The starting design was an 84-residue minibinder that lay with two helices against a DUF7674 family protein from Burkholderia gladioli. All structures and outcomes described here came from computational prediction, and none was measured.

Target sequence: MKVWRDFVDEFMRVDFLKSTINEFFDDWGEGGPMTVLFSSMGKRIVSQFNDCRDDDLILISNSIELAMIEGDAALKSLVATGILEAIYSKAHDDVLLWRRINGWLGQESRRYLVEWGGWAQQERD

Starting binder sequence: GMTPEEERIAEKQELIAALKEARRRLEELLRRRGEFDPEYVRKLGRALRKVEQLRDALEATRAVLADVPEELLAEVDEVLAEGQ

A model of the two together, with the target as the first chain:
Amino acid sequence: MKVWRDFVDEFMRVDFLKSTINEFFDDWGEGGPMTVLFSSMGKRIVSQFNDCRDDDLILISNSIELAMIEGDAALKSLVATGILEAIYSKAHDDVLLWRRINGWLGQESRRYLVEWGGWAQQERD
Amino acid sequence: GMTPEEERIAEKQELIAALKEARRRLEELLRRRGEFDPEYVRKLGRALRKVEQLRDALEATRAVLADVPEELLAEVDEVLAEGQ
């Protein structure tokens, strides 16, 4: 899974993400800013986290982590600045939810968020 | 390839440029209010959603969101309410 199109195809297997992806392309067409799509997916993951099936949560976390390990520069950037930053931004004020999401994320994903939000992360410790 | 920091900056710049273009489109649609266009409400709604989505993405990346005045968004909401 090295390019954003394969990543999006994998995410289509999760119903609430399929809806998000379909709505994005309906609004923007094929030329829309992909960071908007990835940010929207990150926000939906947070809002659905407590109601999400375990199999879907495993698929999502594995896809995100695999992209952070072996994705090309464009995919890594989209996952990091789109999905991961949106997850942090939406979840971090809910301490219990954030602990569960942070524990659910993979090692490379957590490493990115620590480096990105150092001052914000220090404030929560 | 670009460094992760260079990619992050480039994506913010792309989002800012897209927001400026989406704002211009929204302002154009507002100037055309009252013209006969059976798709006007749909076009205005889509333009508003694009602006809001771009603002949300920029906020998540901690970019400054000074490019879309709140008064413009309130005006669009008023026009959409009249079209329903």
């Amino acid at each position: 899974m090295k390019v954003w199109r394969d990543f999006v195809d994998e995410f289509m297997r999760v119903d609430f993400l399929k809806s998000t992806i379909n709505e994005f392309f309906d609004d923007w067409g094929e030329g829309g800013p992909m960071t908007v799509l990835f940010s929207s997916m990150g926000k939906r993951i947070v809002s659905q986290f407590n109601d999400c099936r375990d199999d879907d949560l495993i698929l999502i976390s594995n896809s995100i982590e695999l992209a952070m390990i072996e994705g090309d520069a464009a995919l890594k950037s989209l996952v990091a600045t789109g999905i991961l930053e949106a997850i942090y931004s939406k979840a971090h004020d809910d301490v219990l939810l954030w602990r569960r999401i942070n524990g659910w994320l993979g090692q490379e994903s957590r490493r990115y968020l620590v480096e990105w939000g150092g001052w914000a992360q220090q404030e929560r410790d | 390839g670009m460094t992760p920091e260079e990619e992050r900056i480039a994506e913010k710049q792309e989002l800012i440029a897209a927001l400026k273009e989406a704002r211009r489109r929204l302002e154009e649609l507002l100037r055309r209010r009252g013209e006969f266009d059976p798709e006007y409400v749909r076009k205005l709604g889509r333009a508003l959603r694009k602006v809001e989505q771009l603002r949300d993405a920029l906020e998540a990346t901690r970019a400054v969101l000074a490019d879309v005045p709140e008064e413009l968004l309130a005006e669009v909401d008023e026009v959409l309410a009249e079209g329903q």

On the binder's first helix, E7, R8 and E11 met the target's A73, S77 and T81, while L15 rested against target T35. On the second, K50, Q53, L54 and A57 gathered around the target's W28 and V36. Salt bridges joined binder R49 to target D27 and binder D56 to target K43.

Replacing A with R at position 57 was computed to be strongly unfavorable. The alanine, on the second helix, had sat against target V36, and the mutant could not be placed reliably. A long, charged side chain probably found no room where a methyl group had fitted.

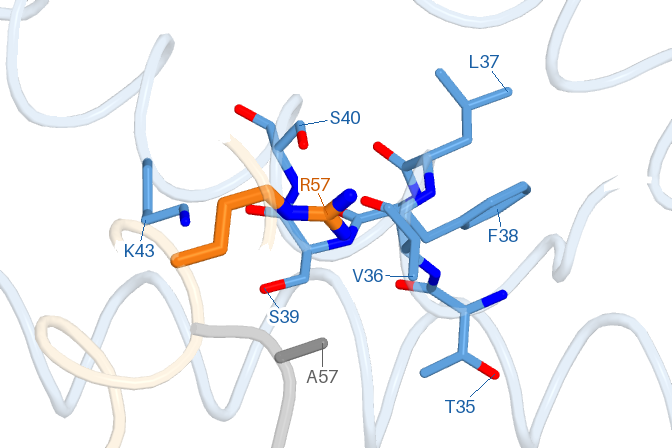
A to R at position 57, overlaid on the earlier pose, with the old side chain in gray, the new one in orange and target residues including V36, S39 and S40 in blue. These views use one predicted model apiece and draw its polar contacts as dashes; the discussion ignores those that don't recur across predictions.

A mutant combining E to R at position 7 with A to G at position 57 ranked worse than the starting design. Its pose was uncertain. Arginine reversed a charge beside target A73 and S77, while glycine removed the methyl group facing V36 and may have loosened the helix. Either could have been responsible.

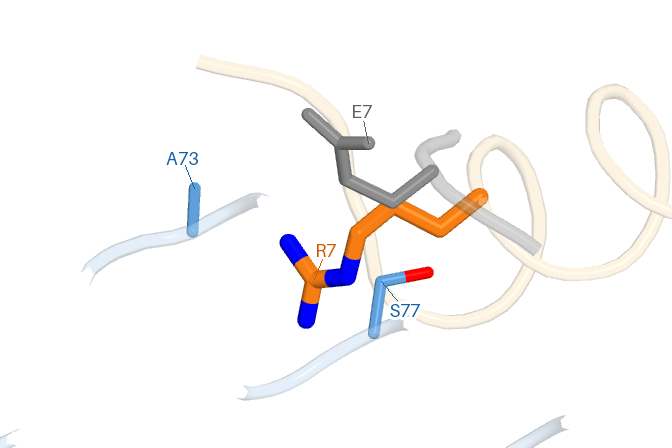
E to R at position 7, with target A73 and S77.

With E to S at position 7, the design scored level with the start. Glutamate had lain against target A73 and S77, whereas serine only grazed S77. The glutamate's charge and reach evidently added little, and the starting design remained the current lead.

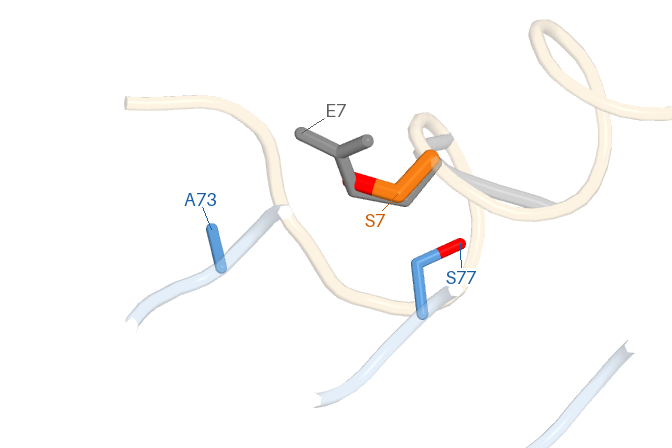
E to S at position 7, beside target A73 and S77.

The replacement of L by M at position 15 scored far below the lead. Leucine had rested on target T35 from the first helix, and no dependable pose emerged with methionine. Both are hydrophobic, so the site may have depended on leucine's branched shape.

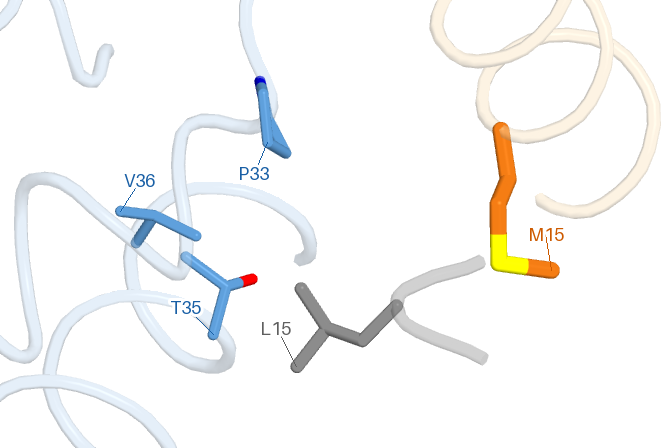
L to M at position 15, overlaid on the earlier pose near target P33, T35 and V36.

Changing R to W at position 8 left the ranking essentially unchanged. Arginine had leaned on target T81, while tryptophan lay against E85 and hydrogen-bonded to it. The binder shifted, its K12 forming a salt bridge with target E85, its V64 reaching Y88 and its E11 meeting T35. However, E11 lost its packing with target S77 and Q53 with V36. Gains and losses apparently balanced, and the replacement was not kept.

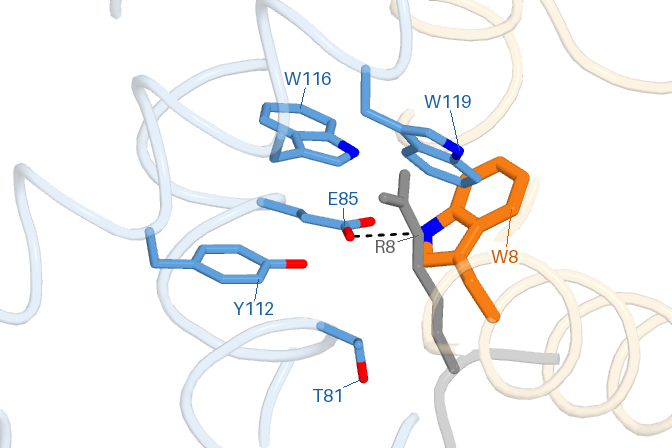
R to W at position 8, with target T81, E85, Y112 and W116.

R to L at position 46 was computed to be unfavorable. This second-helix arginine had touched target D27, and the mutant's placement was doubtful. Leucine probably made a poorer neighbor for the acidic D26 and D27 than a positive side chain did.

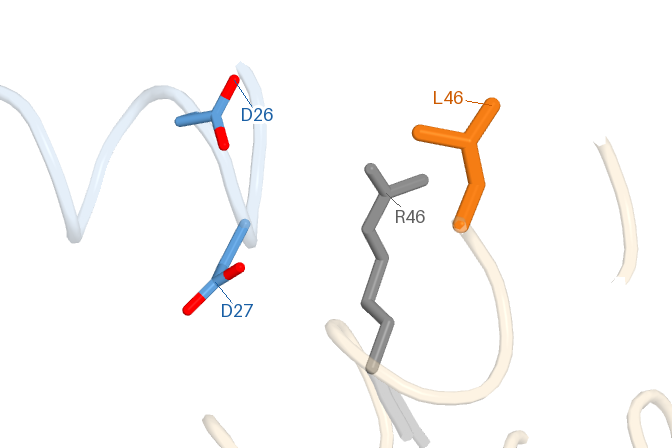
R to L at position 46, overlaid on the earlier pose beside target D26 and D27.

Together, E to Q at position 11 and K to A at position 50 ranked far worse than the lead. Glutamate had hydrogen-bonded to target S77 and T81, and lysine had lain along W28. Both of the binder's contacting helices were thus altered at once, and without a trustworthy pose the loss could not be assigned to either.

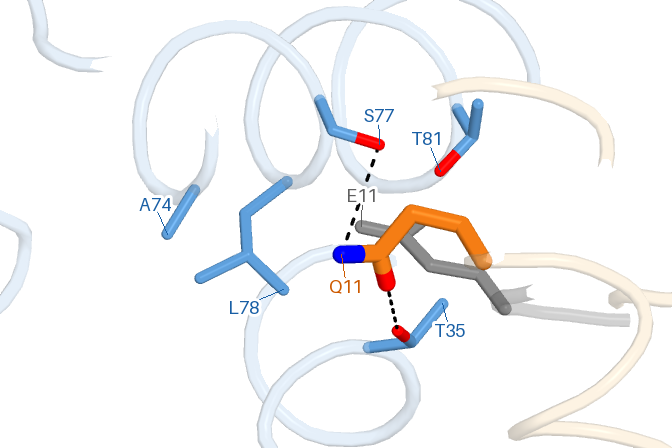
E to Q at position 11, among target T35, S77 and T81.

Pairing K to L at position 50 with A to K at position 60 scored far below the lead. The model could not settle on a pose. Leucine removed the positive charge beside target W28, and the new lysine may have crowded the close approach of A60 to target A86.

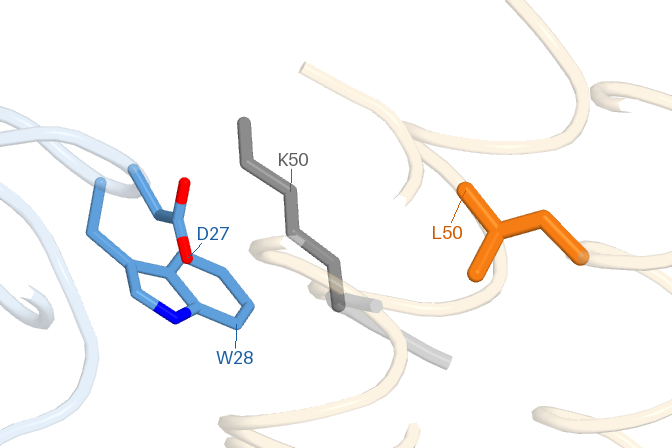
K to L at position 50, overlaid on the earlier pose with target D27 and W28.

The mutant carrying E to R at position 7 and K to Y at position 50 was computed to be highly unfavorable. Its position on the target was unresolved, leaving no evidence that tyrosine could stack on target W28. All three mutants lacking K50 had lost much ground, which suggested that the lysine mattered, although each carried a second replacement.

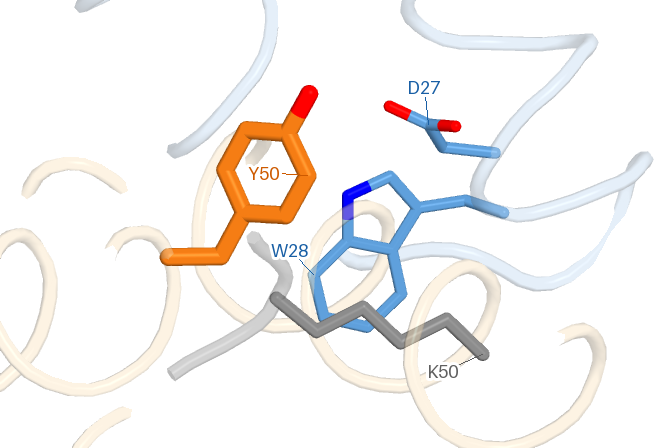
K to Y at position 50, overlaid on the earlier pose near target D27 and W28.

E to N at position 11 scored above the lead. Glutamate had hydrogen-bonded to target S77 and T81, and asparagine kept only a bond to S77. Elsewhere, binder R8 gained a backbone hydrogen bond with S77 and a contact with Y112, and binder E14 reached target P33. The shorter, neutral side chain may have let the first helix seat better. This mutant became the current lead.

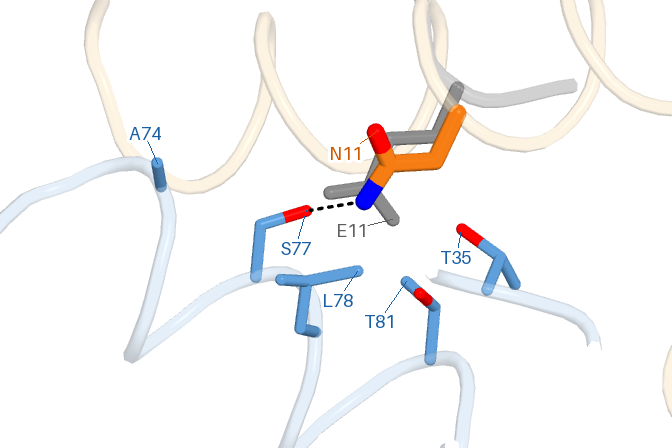
E to N at position 11, with target T35, S77 and T81.

Against this new lead, Q to I at position 53 ranked far worse. The glutamine had been hydrogen-bonding from the second helix to target D27 and W28, and the mutant gave no reliable pose. Isoleucine probably brought rigid, nonpolar bulk to a spot better suited to a polar group.

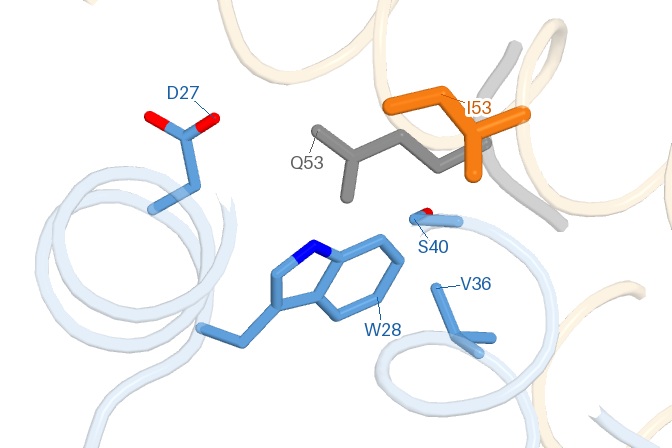
Q to I at position 53, among target D27, W28, V36 and S40.

L to K at position 15, combined with L to M at position 65, scored far below the lead. The pose was again uncertain. Binder L65 lay in a loop and made no consistent contact with the target, so suspicion fell on the charge introduced against target T35, though the two effects were not separated.

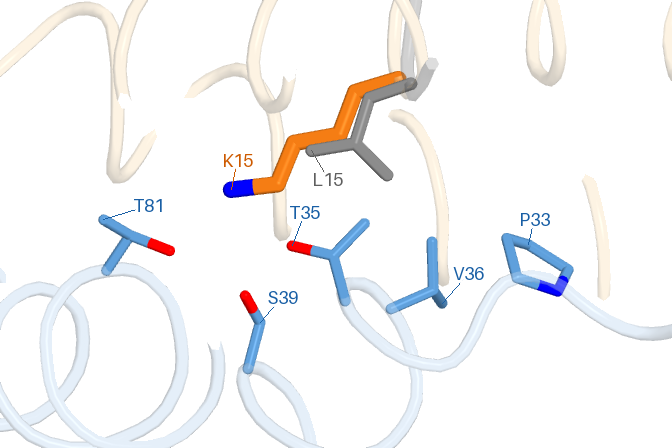
L to K at position 15, near target P33, T35 and V36.

Replacing Q with L at position 53 was computed to be unfavorable. Leucine rested against target W28 but gave up both of glutamine's hydrogen bonds. Binder R46 gained a salt bridge with target D27 and K50 also touched that residue, without making up the difference. Leucine cost less than isoleucine, perhaps because it branches farther from the backbone and fits a helix more easily.

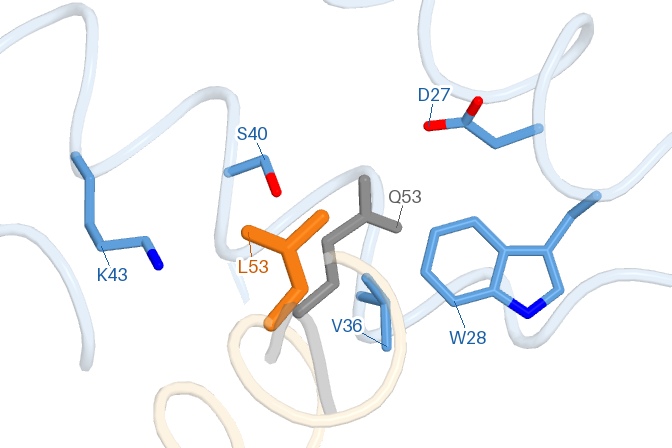
Q to L at position 53, with target D27, W28 and V36.

The mutant with E to Y at position 7 and L to A at position 54 ranked far better than the lead. Tyrosine lost glutamate's backbone hydrogen bond with target S77 but covered A74 as well as A73 and S77. Alanine only brushed target W28 and V36, where leucine had made firm contact. Binder N11 now lay against target T35, and E14 hydrogen-bonded to that residue's side chain and backbone, while R8 lost its bond to S77.

A flat ring plausibly suited the small target alanines, and less bulk at position 54 may have let the helices settle. Neither replacement was tested alone, and both passed into the current lead.

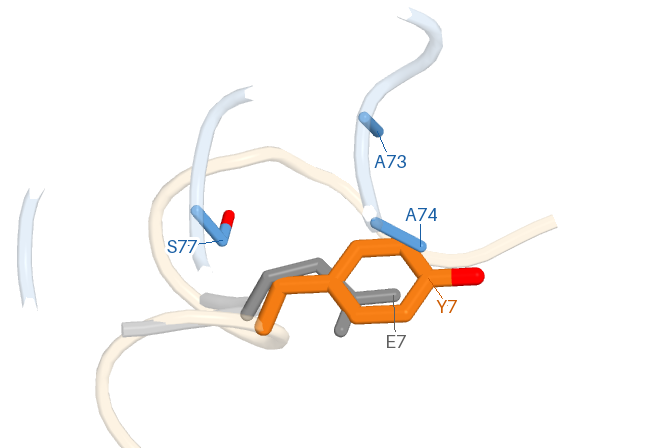
E to Y at position 7, beside target A73, A74 and S77.

R to I at position 8, together with Q to N at position 53, scored about the same as this lead. Isoleucine kept the contact with target T81 and added the hydrophobic W116. Asparagine lost the hydrogen bonds to D27 and W28 and only skimmed E23, V36 and S40, while binder R49 gained contacts with target E23 and D27. The pair was not adopted.

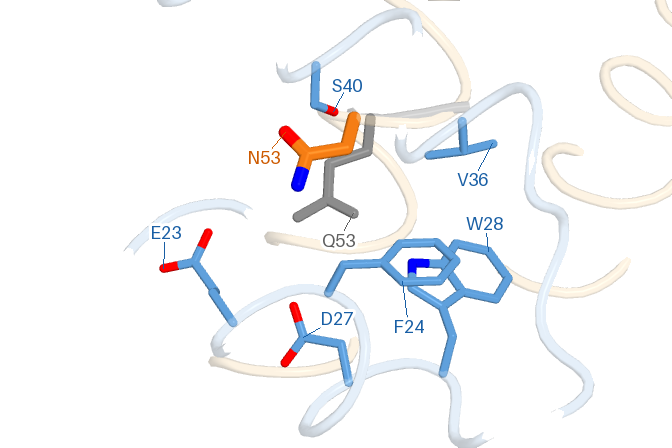
Q to N at position 53 in the double mutant, with target E23, D27, W28, V36 and S40.

On its own, Q to N at position 53 ranked neither better nor worse, and the lead stood. The same hydrogen bonds disappeared, and binder R49 again reached target E23. Those bonds therefore seemed dispensable in this background, and the earlier penalties for isoleucine and leucine may have owed more to nonpolar bulk. By comparison, the isoleucine at position 8 had apparently made little difference.

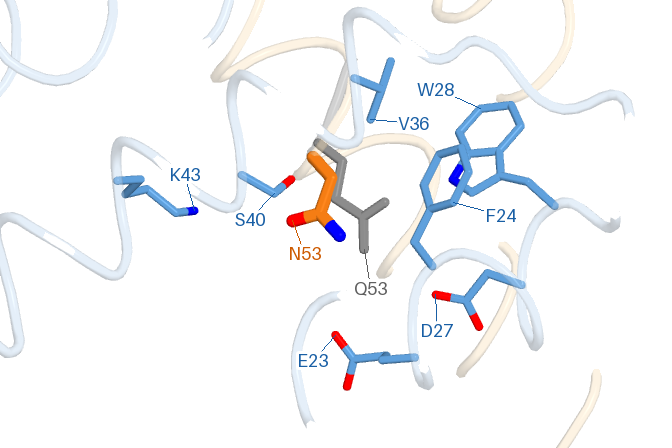
Q to N at position 53 alone, among target E23, D27, W28, V36 and S40.

Combining E to K at position 59 with A to G at position 60 was computed to be strongly unfavorable. Neither residue at position 59 engaged the target consistently. Glycine traded alanine's contact with target A86 for a backbone hydrogen bond with S89, and binder A57 regained contact with V36. Target E85, however, lost both a salt bridge with binder K12 and a hydrogen bond with T61. Glycine may have loosened the end of the helix, but the charge reversal could also have contributed.

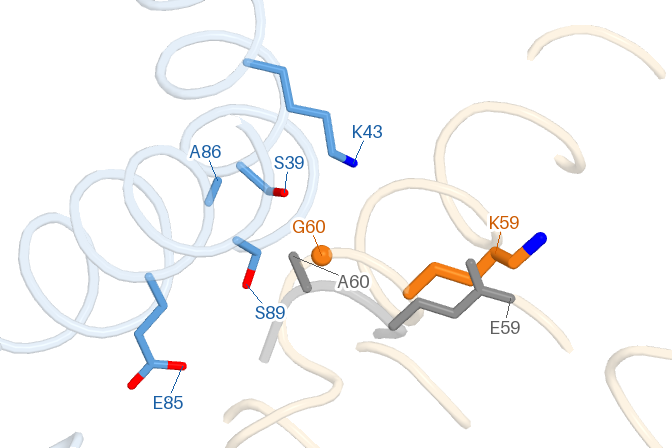
A to G at position 60 and E to K at position 59, with target K43, E85, A86 and S89.

The best design overall carried Y7, N11 and A54. It ranked far better than the start, and its interface was predicted with confidence.

Final binder sequence: GMTPEEYRIANKQELIAALKEARRRLEELLRRRGEFDPEYVRKLGRALRKVEQARDALEATRAVLADVPEELLAEVDEVLAEGQ

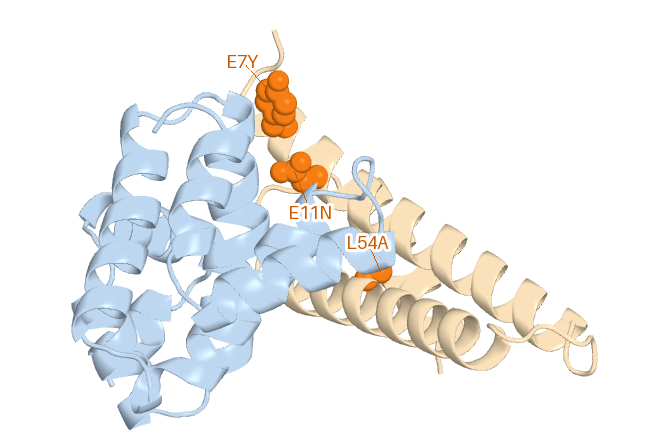
The final complex, with the target in pale blue, the binder in pale orange and the side chains that differ from the start as orange spheres.

On the binder's first helix, the predictions favored a short, neutral amide at position 11, hydrogen-bonding to target T35, S77 and T81, and leucine at position 15 against T35 and V36. They also favored tyrosine at position 7, over target A73, A74 and S77, when paired with alanine at position 54. Position 8 tolerated quite different side chains.

On the second helix, they favored positive residues near target D27 and W28, most clearly R46 and probably K50, a polar amide at position 53, and alanine at position 57 and probably 60. The best design also held binder E14 against target T35, R49 against D27, D56 against K43, and K12 and T61 against E85, though none of these was varied.

The choices to avoid were methionine at position 15, leucine at 46, branched hydrophobic residues at 53 and arginine at 57. Less certainly, because they appeared only in double mutants, the predictions also argued against arginine at 7, lysine at 15 or 60, and glycine at 57 or 60.